Design review of a minibinder against the CRISPR-associated protein Cse2/CasB

This site posed the problem of covering a greasy patch surrounded by positive charge. Leucine, isoleucine and alanine side chains lay on a mostly helical surface ringed with arginines, which are costly to take out of water unless a binder offers them polar partners. The target was the type I-E CRISPR-associated protein Cse2/CasB from Pseudonocardiaceae, and the binder was a helical protein of 71 residues.

Target sequence: MTETTAAPTPAWDVVASRITRIQHGYLNDRSDSVAALARLRRAAGKEPGAVFDIFEHTLAEEFSHGWNREEVSYEEAAAHHAMTLYAVHQQSSRTGMHQPGARLGRSIRKLHTGDSIKPTDPIARRFTMLGTSGDFRELTHHLRGVVQLLRAARVPLDYGLLTRQLITWQHVGGPDRVRPIWGRDFHLAPAKPQPQTDSKQNTRD

Starting binder sequence: MGKKADEFTPEEYKELDDKQREAFEIWKSGKASEEFEEEFMKAVYANQDEETYDELLSWLLEILELAKKRR

Co-folded model of the target and the binder:
């Protein structure tokens, strides 16, 4: 019997799909989505795996490794933080706060008024604290503060991309891969759309 | 026993949201005192679902009063 060869769904796509469904339901005042967001908000700032009544949202086969079910995986930890922080971010807003393409560094930069920013400006200080975090617990603590600021300003964020970056951060060498991306998004002008005539990338194998 | 966030009326949410925005604008101006910033950041990290409407509103009003002290 031949096996299925479909590639497994990436964890960050599962998170994005769940958030999109909850967001749609919430913006249409569905009671189940309102209740789900309330439970997720209460878990923000708590440890992954410590809040039982949100497991239907923060656990999935795509977040688990079948040979090691005794520890919280990087995917489970990232999903916990992304889902709970999304719920915080969406509170009291009638506009969807999950927005594909809204990159973290750019979203944080939008909190600052003006074209130039100094390291002593409040937003820059919060961004520096986030980017210089020494471990994942410190990172998620500062991220929670930043998400509350994004909520106050009604600036959306791509929680699928965030999940992917939180997973990457937890791997050896991961912070060094993620920090420059956030830094460029914060300091530099947004990337322009790709030209209609593509480069040599069309030769990919 | 005060009501919690999942029981707030739209009017209560708007009142809190307006005060939060006012405090946020003061904070990001870069001109707020260290005392204002400290209290604002404590409020940023507070779990709103565990506080009553009156507790949250009182806290935001205290924060906004800190902005008036050197004026």

All structures and binding outcomes here came from computation, and none was measured.

At the start, the binder's first helix laid F24 and W27 on the greasy patch, while its second helix contributed F40, M41, V44 and Y45. Binder D17, E37 and D49 formed salt bridges with target R154, R125 and R41, respectively. Each variant was built on and compared with the best design so far, called the reference, which was initially the starting binder.

Variant 1. G30I made predicted binding much weaker. Binder G30 sat in the loop after the first helix, only grazing target P122, and with isoleucine there the complex could not be modelled with confidence. Glycine permits backbone angles that a branched residue resists, so the change may have distorted the turn or crowded the target.

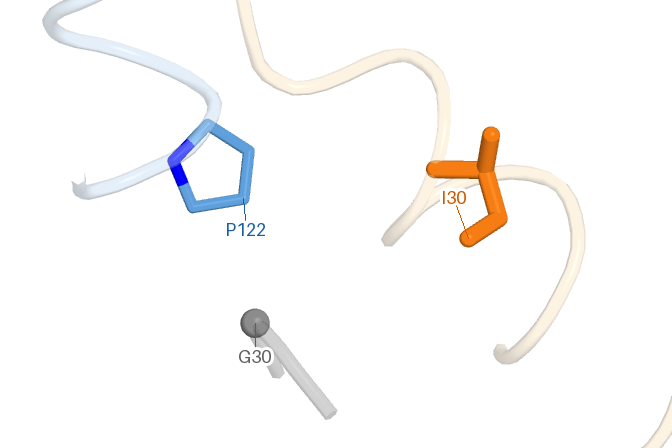
G30I near target P122, with the variant laid onto the earlier design's pose; in the close-ups the old side chain is gray, the new one orange and target residues blue. Dashes in these pictures mark polar contacts in a single prediction; the text goes by what most predictions agree on, which may be fewer bonds.

Variant 2. In the Q20M variant, the binder's predicted hold on the target was stronger. Binder Q20, in the first helix, had hydrogen-bonded to target R151, whereas methionine made no lasting contact. However, binder D17 gained a salt bridge to R151, and binder Y13 settled against target Q91. Removing the glutamine may have freed the arginine for a charged partner. This variant became the reference.

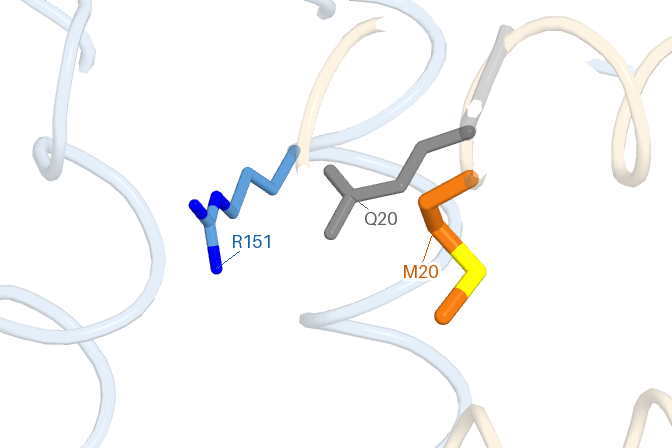
Q20M beside target R151.

Variant 3. The verdict on E62K was that predicted binding was essentially unaffected. Position 62, in the binder's third helix, had no persistent contact with the target as either residue, which probably explained why a charge reversal mattered so little. The change was not kept.

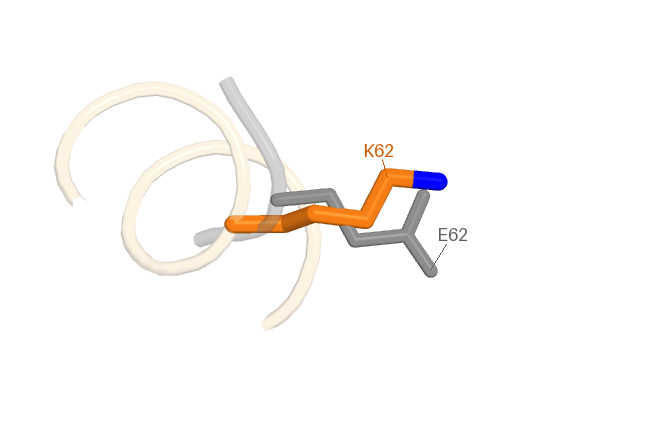
E62K, with no target residue close enough to be drawn.

Variant 4. With R21D+K28L+F40M+V44I, the complex was predicted to form far less readily. Binder D21 turned a like-charge encounter with target R154 into a salt bridge, but gave up the arginine's hydrogen bond to the backbone of target A152. Binder L28 leaned on target I123 in place of the lysine's hydrogen bonds to target T113 and the L111 backbone. In the binder's second helix, M40 lost the phenylalanine's contact with target L149, while I44 reached L149 and left G145. No single change could be blamed, but the new salt bridge did not rescue the set, which was dropped.

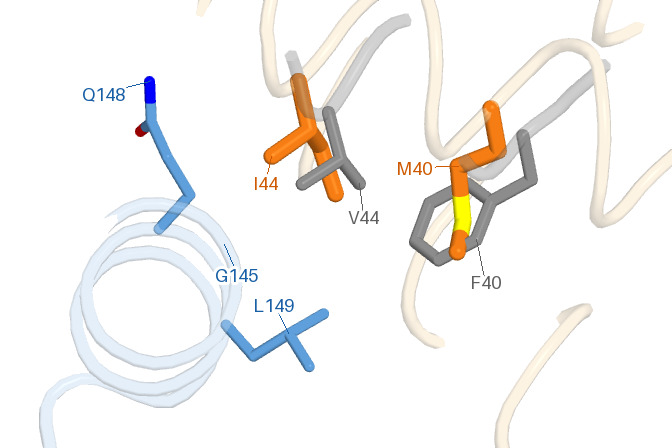
V44I and F40M with target G145, Q148 and L149.

Variant 5. Once Y13K+D17S+W27F+Y45H was introduced, the modelled interaction weakened sharply. Binder K13 no longer touched target Q91, and binder S17 lost the aspartate's links to target S92, R151 and R154. The smaller ring of binder F27 still met target P122 and R126 but missed I123 and L149. Binder H45 kept the tyrosine's contacts and added a hydrogen bond to target H141. Elsewhere, binder M41 gained packing on target G145 and L149, but binder F24 and K28 lost target L111, and K28 also lost T113. The first helix seemed to have loosened along its length, and none of these changes was retained.

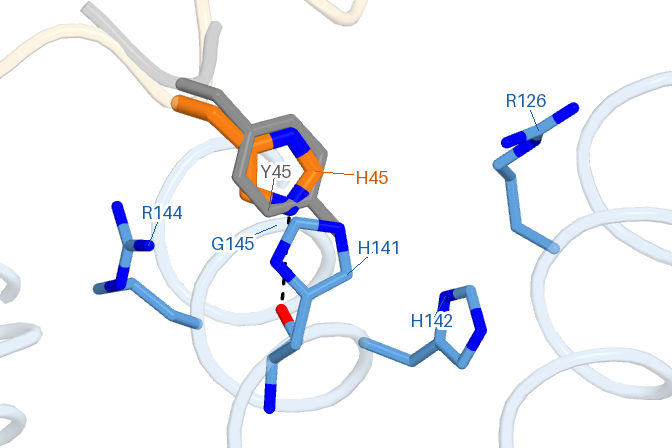
Y45H among target R126, H141, H142, R144 and G145.

Variant 6. Swapping in L61E left a binder predicted to bind much like the reference. Neither leucine nor glutamate at this third-helix position engaged the target, so the added negative charge had no evident partner. The reference stood.

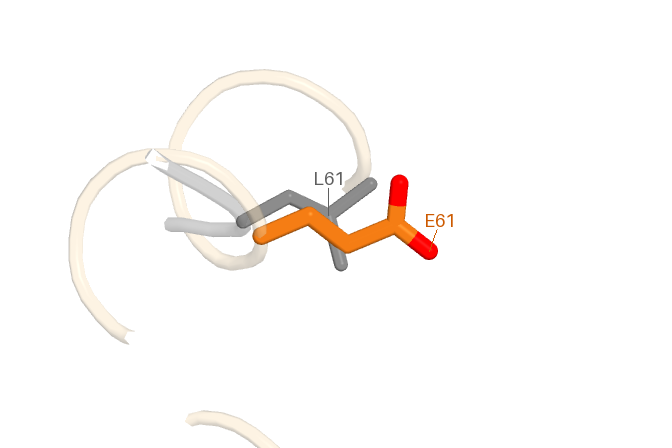
L61E, with no target residue near enough to be shown.

Variant 7. V44I made no real difference to predicted binding. Binder V44 rested on target G145 and Q148, with a backbone hydrogen bond to Q148. Isoleucine preserved all this and extended to target L149, so there appeared to be room for another carbon but little reward for it. This also made V44I an unlikely sole cause of the loss in variant 4. Valine stayed.

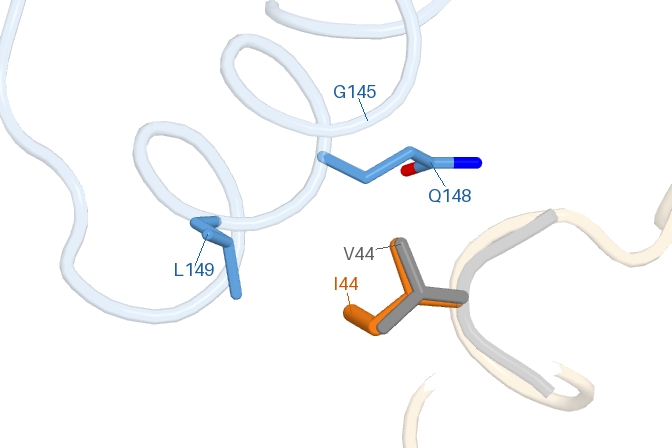
V44I against target G145, Q148 and L149.

Variant 8. In the F24W+K28L+V44T+D49E variant, the computed hold on the target was far weaker. No reliable bound arrangement emerged, so only the old contacts could be examined. Binder F24 had fitted among target L111, L149, A152 and A153, where tryptophan may have been too bulky. Binder L28 could not supply the lysine's side-chain hydrogen bonds, and T44 put a hydroxyl at a packing position. D49E lengthened a binder loop residue that had met target R42 and K46. Any of these could have contributed, and all were discarded.

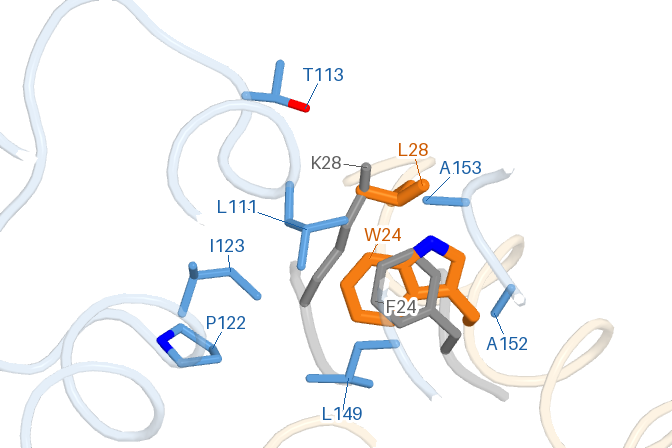
F24W and K28L with target L111, T113, P122, I123, L149, A152 and A153.

Variant 9. For Y45W, the prediction was much poorer binding. Binder Y45, late in the second helix, had lain against target H141 and G145, with a backbone hydrogen bond to target R144. Tryptophan added contacts with target H141 and H142, but the R144 bond disappeared, as did the distant bond from binder K28 to the target L111 backbone. Glycine leaves a shallow hollow on a helix, and the larger ring may have fitted it only by shifting the binder. Tyrosine was retained.

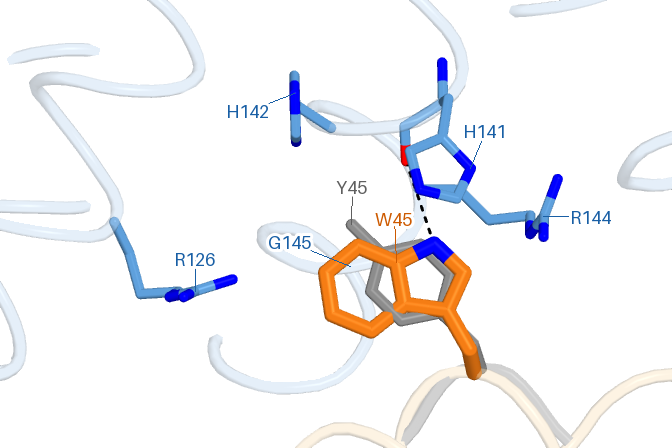
Y45W among target R126, H141, H142, R144 and G145.

Variant 10. With D17M+W27Y+K28I+D49G, the modelled complex formed less readily. Binder M17 touched target S92 and R151 but could not form salt bridges. Binder Y27 kept only target P122 from the tryptophan's broad footprint, binder I28 traded hydrogen bonds for packing on target I123, and binder G49 lost target R42 and K46. Binder R21 gained packing on target A152. Charge pairing and hydrophobic coverage fell together, so their effects could not be separated. The reference was unchanged.

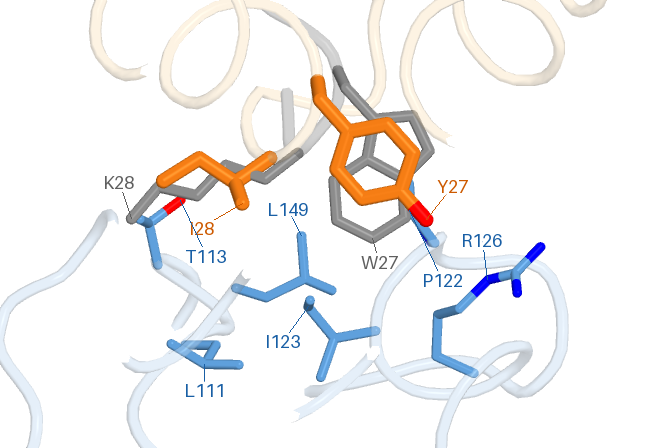
W27Y and K28I with target L111, T113, P122, I123, R126 and L149.

Variant 11. After D17E was introduced, the predicted interaction persisted largely unaltered. The longer acid kept the salt bridge to target R151, lost the one to R154, and packed against target S92 instead of hydrogen-bonding to it. An acid paired with R151 therefore seemed sufficient at this binder position. Aspartate was left in place.

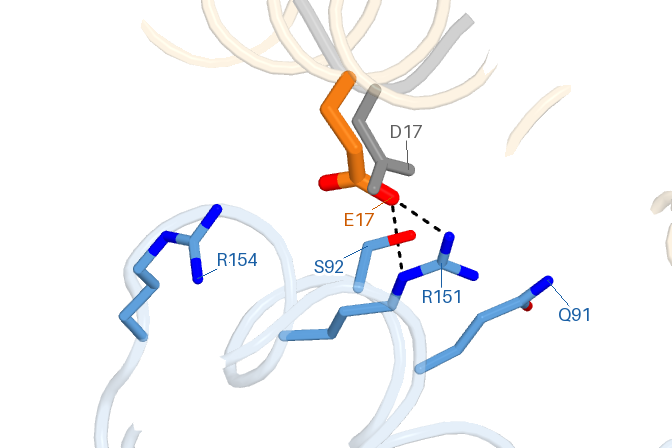
D17E near target Q91, S92, R151 and R154.

Variant 12. Swapping in E34P+A43F+E51R+L61E gave a binder predicted to bind more strongly. None of these positions, in the binder's second helix, following loop and third helix, contacted the target consistently before or after. Elsewhere, binder M20 gained packing on target A152 and binder V44 on target L149, while binder Y45 exchanged its hydrogen bond to the target H141 backbone for one to H142. Proline near the start of a helix can fix its geometry, so the binder may have seated differently, but the contacts did not identify a cause. L61E alone had been neutral. The whole set entered the reference.

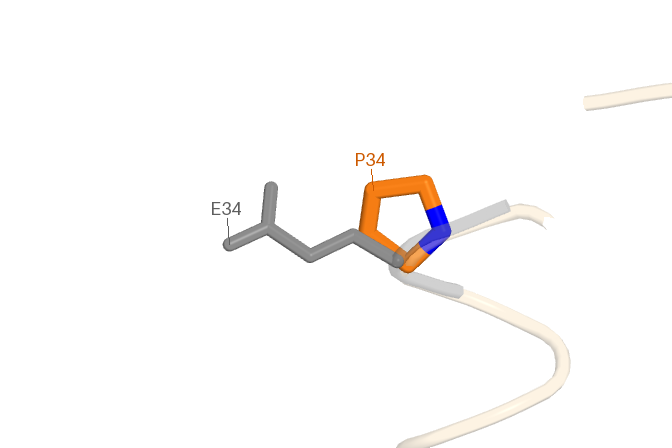
E34P, with no target residue within drawing distance.

Variant 13. N47E left predicted binding about the same. Binder N47, in the loop after the second helix, had only brushed target R42, A44, K46 and R144, and glutamate merely skimmed K46. Despite the basic neighbors, no salt bridge formed. Binder R21 also ceased to lie near the like charge of target R154, without evident benefit. The change was not adopted.

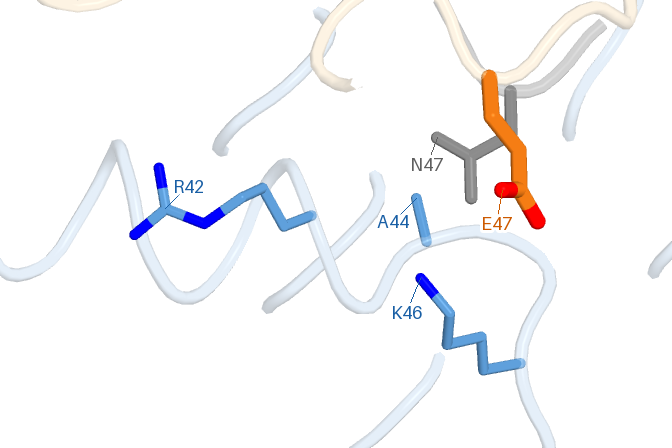
N47E near target R42, A44 and K46.

Variant 14. In the Y13W variant, the binder's modelled hold was stronger. Binder Y13, in the first helix, had packed on target Q91, and the broader indole covered both Q91 and S92. Binder D6 also gained a salt bridge with target R41, and binder R21 was no longer close to target R154. This target loop apparently had room for a larger ring, although the electrostatic shifts may have shared in the gain. This variant became the reference.

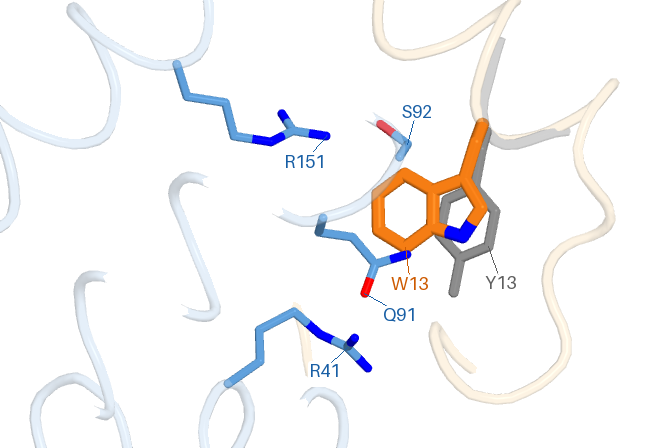
Y13W with target R41, Q91, S92 and R151.

Variant 15. Y45F had no appreciable effect on predicted binding. In this reference, binder Y45 hydrogen-bonded to target R126 and H142. Phenylalanine lost those bonds and the H142 packing, but lay against target R126, H141 and G145 and kept the backbone bond to R144, although neighboring binder A46 lost its own. Taken with Y45W, this suggested that ring size mattered more than the hydroxyl. Tyrosine stayed.

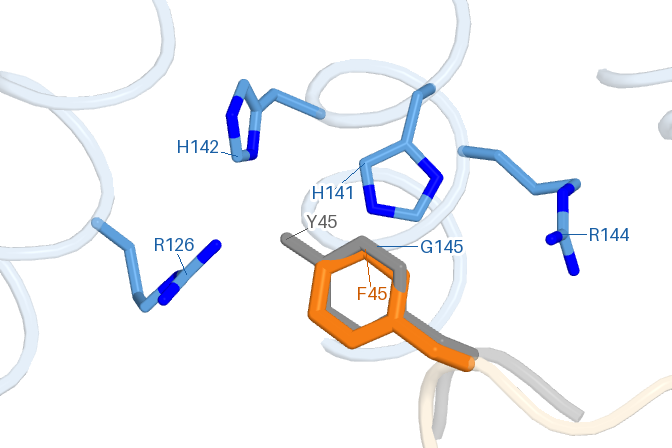
Y45F among target R126, H141, H142, R144 and G145.

Variant 16. With D17P, the complex was predicted to form less readily. Proline only packed on target S92, losing the hydrogen bond there and the salt bridges to target R151 and R154. Binder D6 and D49 both lost their pairing with target R41. Binder P10 gained contacts with target Y26 and R94, while binder E11 approached the like charge of target D29. Loss of the acid and proline's disturbance of the first helix were both plausible causes. The change was rejected.

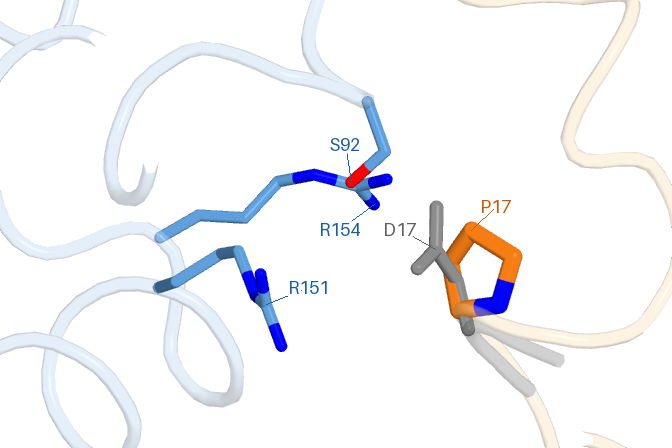
D17P near target S92, R151 and R154.

The best design was variant 14, carrying Y13W+Q20M+E34P+A43F+E51R+L61E. It was predicted to bind far better than the starting binder, and its interface was modelled with confidence.

Final binder sequence: MGKKADEFTPEEWKELDDKMREAFEIWKSGKASPEFEEEFMKFVYANQDERTYDELLSWLEEILELAKKRR

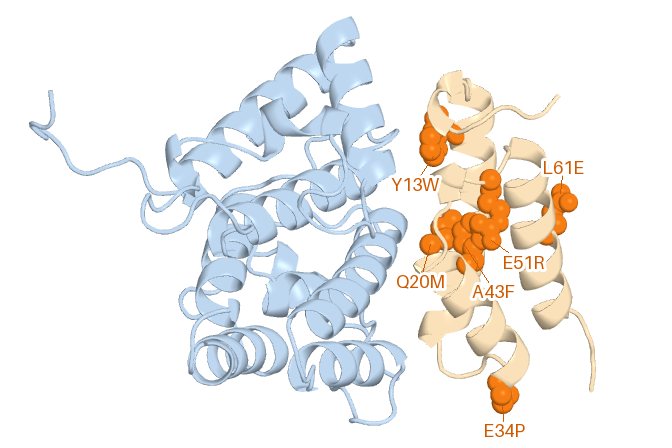
The whole final complex, with the target pale blue, the binder pale orange and side chains that differ from the start as orange spheres.

The predictions favored a hydrophobic center with charged partners around its rim. In the center, binder F24, W27 and F40 converged on target L149, and binder K28 tied down the edge at target L111 and T113. These binder residues were changed only in combinations, all predicted to bind worse, so their individual importance remained an inference. Over target G145, valine or isoleucine suited binder position 44, and tyrosine or phenylalanine suited position 45. Tryptophan was favored at binder position 13, against target Q91 and S92, and methionine over glutamine at position 20, beside target A152.

At the rim, the predictions favored an acid at binder position 17 facing target R151. Binder D6 and D49 met target R41 and R42, and binder E37 met target R125, while new acids without a firm partner brought no gain on their own. The predictions argued against isoleucine at binder position 30, tryptophan at 45 and proline at 17, and, less certainly, against shrinking binder W27 or replacing binder K28 with a hydrophobic residue.